# Shaping a minibinder against BamE

A tyrosine lies among the strands of BamE, an outer membrane protein assembly factor from Betaproteobacteria, with greasy and charged side chains nearby. A helical, 66-residue minibinder is modelled against this surface. All structures and effects described here are unverified predictions from a structural model, not measurements.

Target sequence: MLLAAFLAGCASAPIGQGGLLDFIQDGQTTKEDVLLKLGEPNALYEESRILTYRLSQDEKGWILLGPTKGWGEAFVNLVLVFDAQGVLRRHSQVKVRSP

Starting binder: MSDEELLKAAFEKMKEKFGEFSVEVLLRLFKEDPDFVLKKVFKKLSKEEKIALVEYFLEKLEEEEQ

The predicted pose of the binder on its target:
């Protein structure tokens, strides 16, 4: 339990990262860069030409959410479209909007 | 095939599937749940048509931030 608690305890609730999305630049960022920095997408479409991620935000920045479901809190979708060479063509860096 | 031709084809398929529809309604739906739209709404679009339409929607969302 202590070793498991040590590993689980270090994985407390995620904290927002203000610069999490700053690396994303249309025409430069690659699919590999996105996967490395953001991990597994929520979904992939069209032979991985379109990737989606779900995000929430706290006072410090962006929080990546797991696939498919948030926990009842507001979230936004990040959508990225890549060319056939895996280079980013366009993305939505959607800012959180109040209901 | 140009991006404009692909986009026109995508819109024609959406009209064919839904009859008259509002691009703004579809954009709003995409904004709230892009996975649903890509899986269910864009089902009949070709790969390149989906990509063109998604790029168009991302452009429109960026314009809304202005």
């Amino acid at each position: 339990m202590l070793l498991a608690a040590f590993l689980a305890g270090c994985a407390s609730a995620p904290i927002g990262q203000g610069g999490l999305l700053d690396f994303i630049q249309d025409g430069q960022t690659t699919k590999e860069d996105v996967l490395l920095k953001l991990g597994e997408p929520n979904a992939l479409y069209e032979e991985s030409r379109i990737l989606t991620y779900r995000l929430s935000q706290d006072e410090k920045g962006w929080i990546l959410l797991g696939p498919t479901k948030g926990w009842g809190e507001a979230f936004v979708n990040l959508v990225l479209v890549f060319d056939a060479q895996g280079v980013l063509r366009r993305h939505s860096q959607v800012k959180v909007r109040s209901p | 095939m140009s991006d404009e031709e692909l986009l026109k084809a995508a819109f024609e398929k959406m009209k064919e599937k839904f009859g008259e529809f509002s691009v703004e309604v579809l954009l709003r739906l995409f904004k709230e749940d892009p996975d649903f739209v890509l899986k269910k709404v864009f089902k009949k679009l070709s790969k390149e048509e989906k990509i063109a339409l998604v790029e168009y929607f991302l452009e429109k969302l960026e314009e809304e931030e202005q």

The tyrosine is target Y45, which the binder's third helix meets, while its fourth helix runs across the neighbouring strands. Residues belong to the binder unless marked as the target's. Each mutant is compared with the parent sequence, the best design so far.

## Mutant 1

Q: What are K31→Q and E55→L likely to do to binding?

A: Likely nothing, and the parent stays. In helix 4, leucine gives up E55's salt bridge to target R89 but still rests against target V81 and R89, so nonpolar contact may substitute for charge. Q31, in helix 2, settles against target V94.

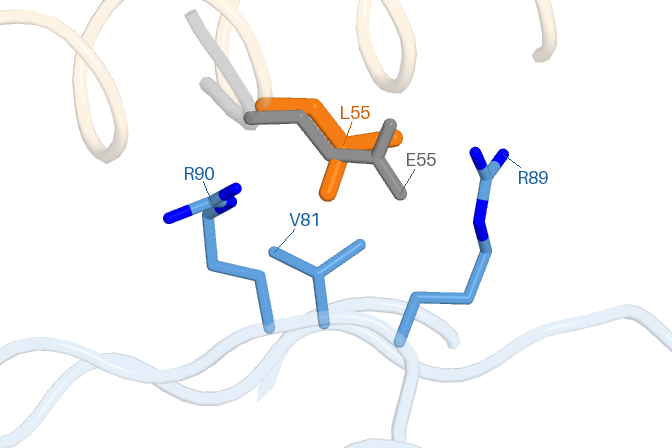
E55→L near target V81, R89 and R90, with the old side chain gray, the new one orange and target residues blue. Only one of the repeated predictions is pictured each time, with dashes for its possible hydrogen bonds; the discussion ignores those that don't recur across predictions.

## Mutant 2

Q: Is K47→G with K50→A a predicted upgrade or downgrade for binding?

A: Neither; a sideways move, which is not kept. These helix 4 lysines pair with the target's acidic loop, K47 with E47 and K50 with E46. Both salt bridges go, although A50 still touches target E46. Exposed charge pairs compete with water and may contribute little here.

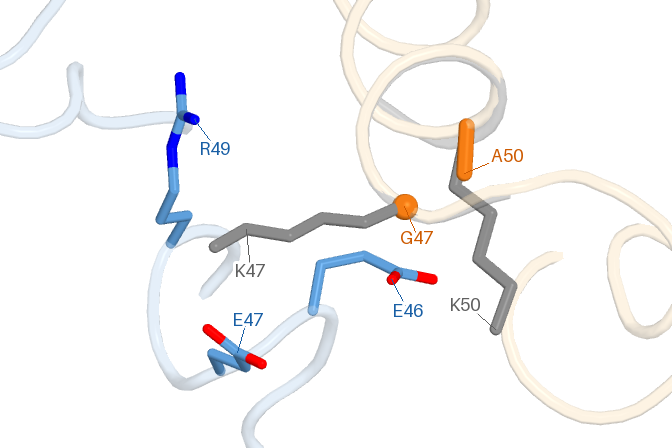
K47→G and K50→A beside target E46, E47 and R49.

## Mutant 3

Q: Are E55→G and E64→R predicted to strengthen or weaken binding?

A: Predicted to weaken it. Glycine loses both the salt bridge to target R89 and the packing that leucine preserves, and it tends to loosen helices. Position 64 has no lasting target contact either way, making G55 the likelier cause.

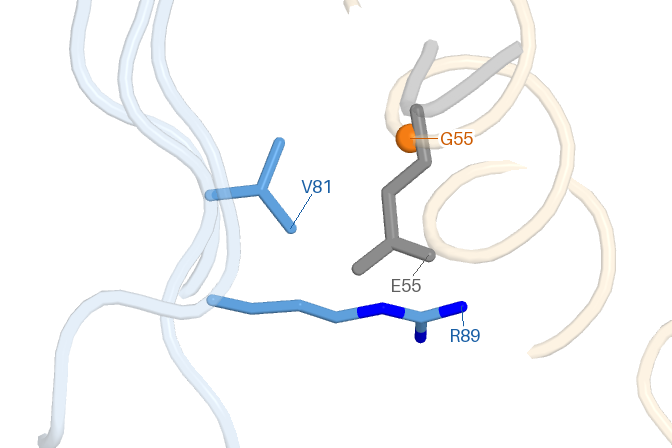
E55→G beside target V81 and R89.

## Mutant 4

Q: Does D35→L with E59→W outperform the parent sequence in predicted binding?

A: No; it falls far short, and the binder cannot be placed reliably. In the parent, D35 of helix 3 hydrogen-bonds to target N42, Y45 and T52, which a leucine side chain cannot do. Bulky tryptophan, replacing a glutamate that leans on target R90, may also contribute.

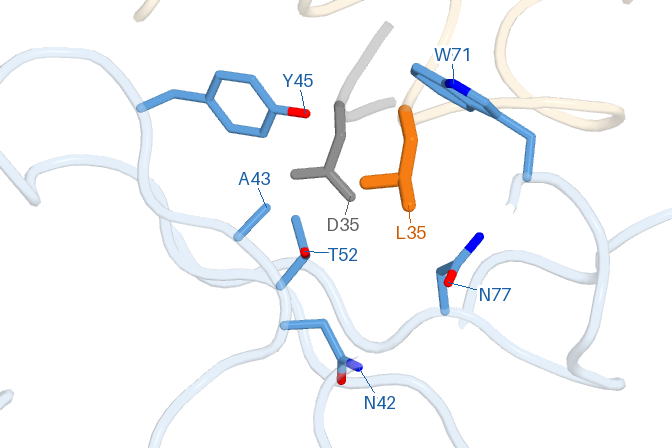
D35→L among target N42, Y45 and T52.

## Mutant 5

Q: What are K50→L and E62→W likely to do to binding?

A: Likely diminish it. L50 touches target E46 without the salt bridge, a loss tolerated in mutant 2. W62 finds no stable partner, and E59 takes over its pairing with target R90. Leaving large nonpolar groups in polar surroundings may be the cost.

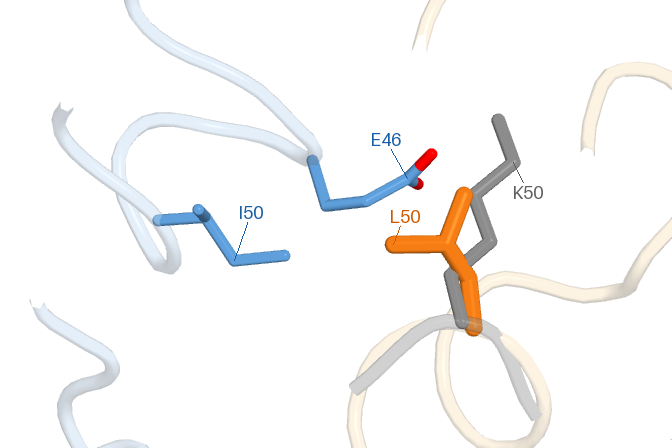
K50→L near target E46 and I50.

## Mutant 6

Q: For predicted binding, is D35→S with E55→Y an upgrade or a downgrade?

A: A large downgrade, with no trustworthy binding position. Serine is polar but shorter than aspartate and uncharged, so it probably cannot sustain the hydrogen bonds around target Y45. Tyrosine also removes E55's salt bridge and may crowd target V81 and R89.

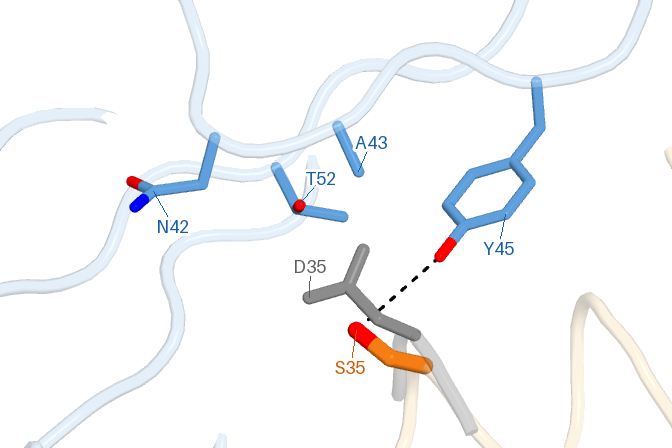
D35→S near target N42, Y45 and T52.

## Mutant 7

Q: Are E59→S, L61→V and E64→V predicted to strengthen or weaken binding?

A: Predicted to weaken it. S59 still meets target R90, V61 gains contact with target V94, and position 64 stays clear of the target. These contacts do not explain the decline, though serine and valine both suit a helix less well than the residues they replace.

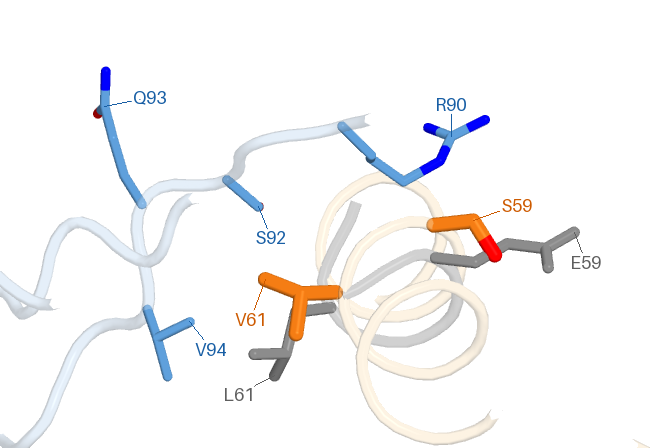
L61→V and E59→S along target R90, S92, Q93 and V94.

## Mutant 8

Q: Is E32→A with E48→P expected to bind better than the parent sequence?

A: No; predicted performance is on par, and the parent stays. Position 32 loses its backbone hydrogen bond to target N77, and position 48 its salt bridge to target R49. D3 also lets go of target R89. These links appear dispensable, and proline is probably tolerated because it sits near the start of helix 4.

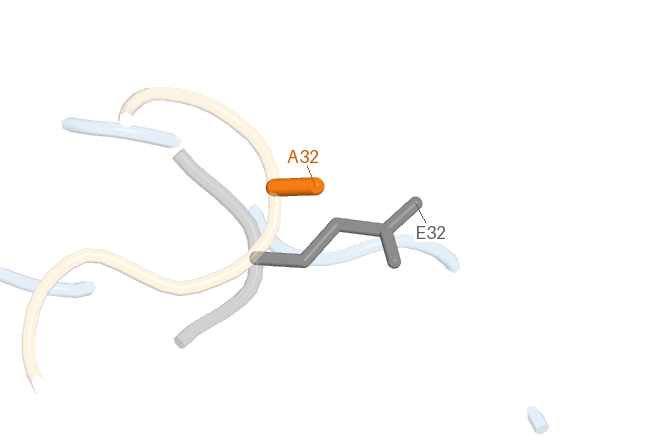
E32→A, with no target residue close enough to show.

## Mutant 9

Q: What are D35→L, K50→N and E55→D likely to do to binding?

A: Likely diminish it sharply. L35 lies against target Y45, T52 and N77 without aspartate's hydrogen bonds, and F30 and P34 slip off target V79. N50 hydrogen-bonds to target E46, and D55 pairs with target R89 and R90 but leaves target V81. The new polar links apparently cannot offset these losses.

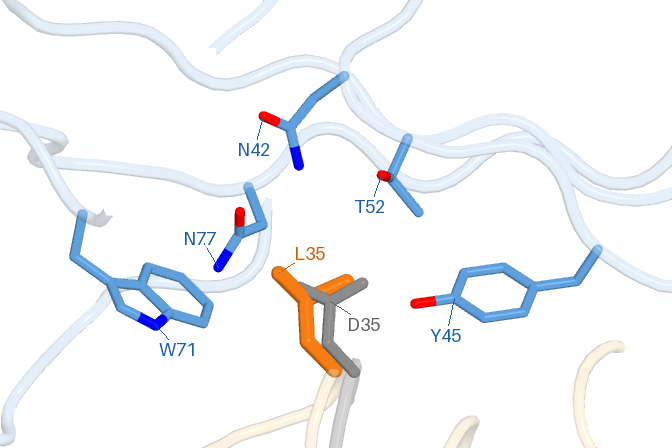
D35→L near target N42, Y45, T52 and N77, with the old binder laid onto the new pose.

## Mutant 10

Q: Is L38→I with L61→V a predicted upgrade or downgrade for binding?

A: An upgrade, and it becomes the parent sequence. In helix 3, I38 stays against target Y45 but leaves target I50, while V61 only grazes target S92 and Q93. F30, K39 and V54 also lose packing, so the contacts do not explain the gain. Branched isoleucine may fit the tyrosine better, but it is not tested alone.

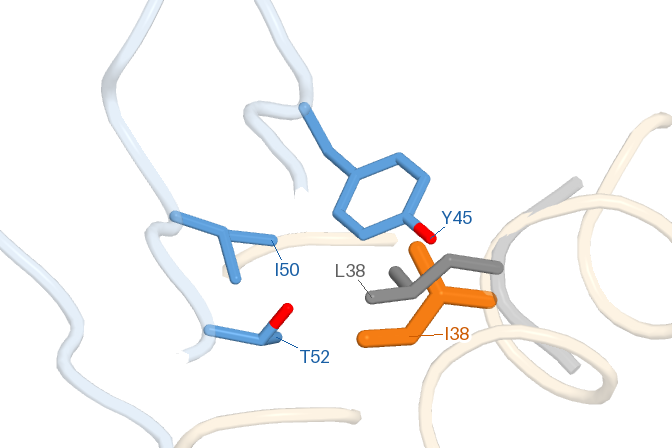
L38→I beside target Y45, I50 and T52.

## Mutant 11

Q: Are M1→P and K50→R predicted to strengthen or weaken binding?

A: Predicted to weaken it. Arginine keeps lysine's packing and salt bridge with target E46, and position 1 has no lasting target contact before or after. The contacts offer no clear reason.

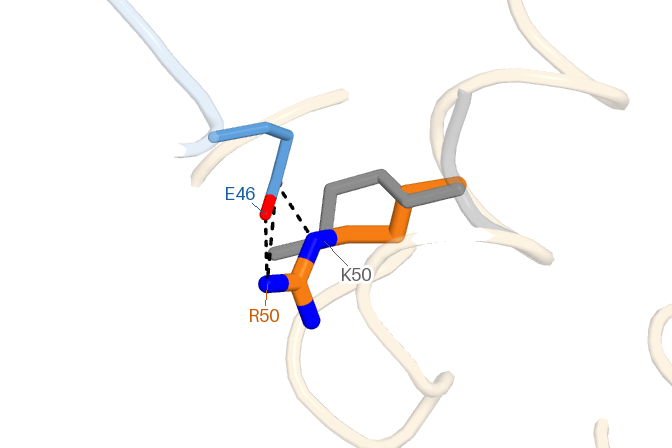
K50→R beside target E46.

## Mutant 12

Q: Does K50→R with E65→Q outperform the parent sequence in predicted binding?

A: No; it underperforms. R50 keeps the salt bridge to target E46 but loses close packing. Near the end of helix 4, Q65 trades a salt bridge with target K95 for packing there and a hydrogen bond to the backbone of target Q93. Arginine, shared with mutant 11, is the likelier culprit.

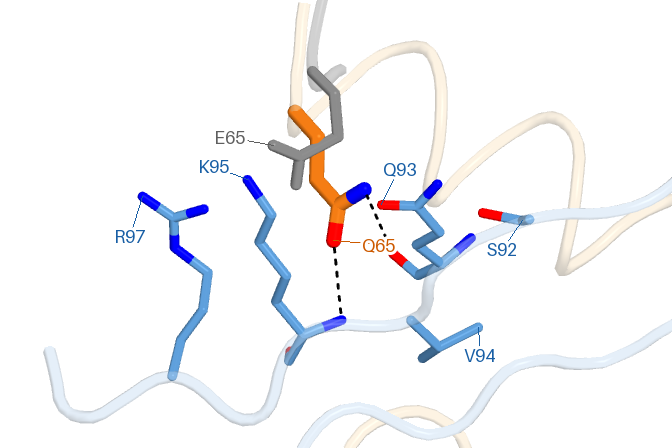
E65→Q near target S92, Q93 and K95.

## Mutant 13

Q: What are D3→Q and D35→S likely to do to binding?

A: Likely diminish it greatly. S35 still touches target Y45, but the hydrogen bonds to target N42, Y45 and T52 disappear. Q3, in helix 1, drops its salt bridge to target R89. Mutant 8 tolerates losing that bridge, which points toward position 35.

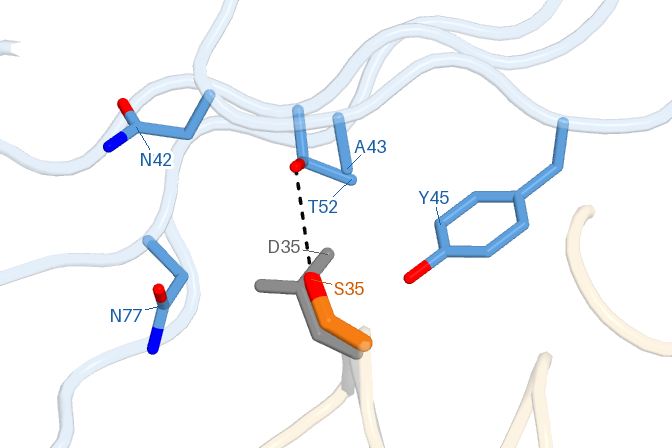
D35→S among target N42, Y45, T52 and N77.

## Mutant 14

Q: For predicted binding, is F30→A with E55→A an upgrade or a downgrade?

A: A large downgrade, and the binder's placement becomes uncertain. Alanine removes most of the side chain lying along target R89 and R90. F30 only brushes target V94 in this parent, but its ring may support the binder's own fold. Either loss could be responsible.

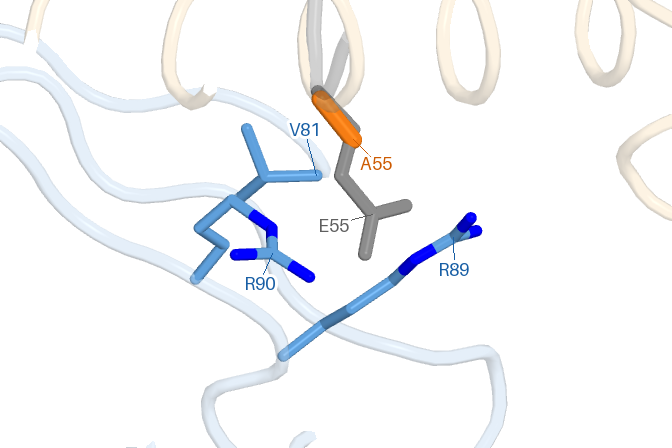
E55→A facing target V81, R89 and R90.

## Mutant 15

Q: Are D3→E, A52→L and E65→Q predicted to strengthen or weaken binding?

A: Predicted to strengthen it, and all three carry forward. E3 keeps the salt bridge to target R89, which L52 now lightly touches. Q65 again reaches the backbone of target Q93, and E62 swaps its bridge with target R90 for a hydrogen bond to target S92, easing away from target D26's like charge. Mutant 12 shares those last shifts, so they do not guarantee a gain.

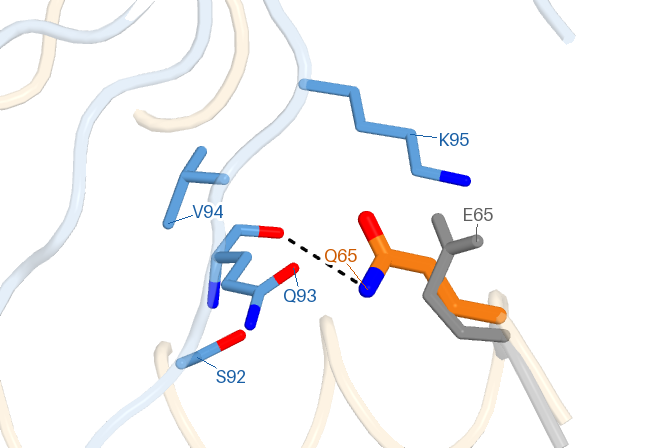
E65→Q alongside target S92, Q93, V94 and K95.

## Mutant 16

Q: Is E32→Q with E55→V expected to bind better than the parent sequence?

A: Yes; it is predicted to outperform the parent, which it replaces. V55 gives up the salt bridge and nestles against target V81, R89 and R90, while V54 regains target V81. Compact valine plausibly suits this nonpolar patch and the arginines' hydrocarbon stems. Q32 only skims target N77 and V96, as E32 does, so it probably matters less.

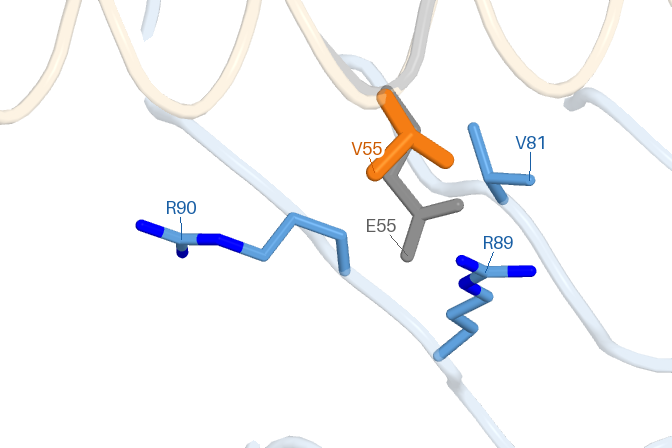
E55→V against target V81, R89 and R90.

## Mutant 17

Q: What are K31→Q, K39→R and V61→A likely to do to binding?

A: Likely nothing, and the parent stays. Q31 meets target V94 and R97, R39 leans on target Y45, and A61 still reaches target V94. New salt bridges form from E62 and E64, but V54 leaves target V81 and V55 leaves target R89. Gains and losses may cancel.

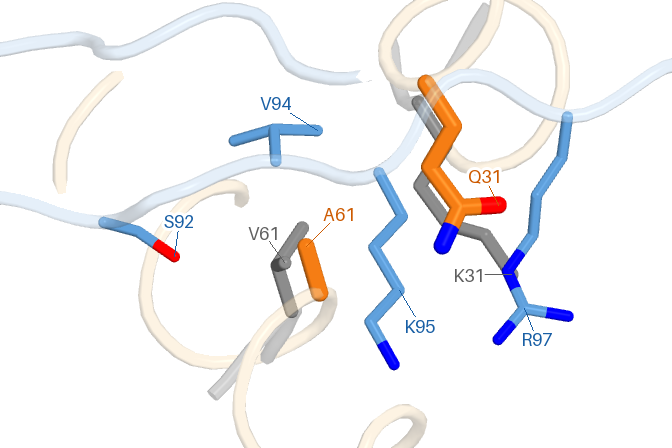
K31→Q and V61→A near target S92, V94, K95 and R97.

## What the predictions favor

The best design is mutant 16, carrying D3→E, E32→Q, L38→I, A52→L, E55→V, L61→V and E65→Q. Its predicted binding is far better than the starting binder's, and its interface is modelled with confidence.

Final binder: MSEEELLKAAFEKMKEKFGEFSVEVLLRLFKQDPDFVIKKVFKKLSKEEKILLVVYFLEKVEEEQQ

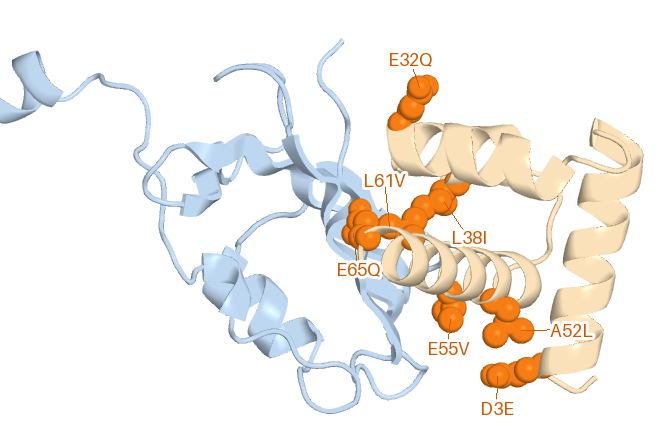
The final complex, with the target pale blue, the binder pale orange and side chains that differ from the start as orange spheres.

The predictions most clearly favor aspartate at 35, hydrogen-bonded to target N42, Y45 and T52. Every mutant replacing it fares far worse, though each also carries other changes. Around it, P34 covers target N77, V79 and V94, and I38 rests on target Y45.

Along helix 4, the favored design uses aliphatic side chains: I51 and V54 at target I50, V55 at target V81 and the stems of R89 and R90, L58 across target V79 and R90 to S92, and V61 at target V94. Polar E62 and Q65 finish the interface with hydrogen bonds to target S92 and the backbone beyond it.

Several salt bridges at the edges appear optional. The predictions discourage replacing D35 and, less certainly, glycine or alanine at 55, arginine at 50, tryptophan at 62 and removing the ring of F30.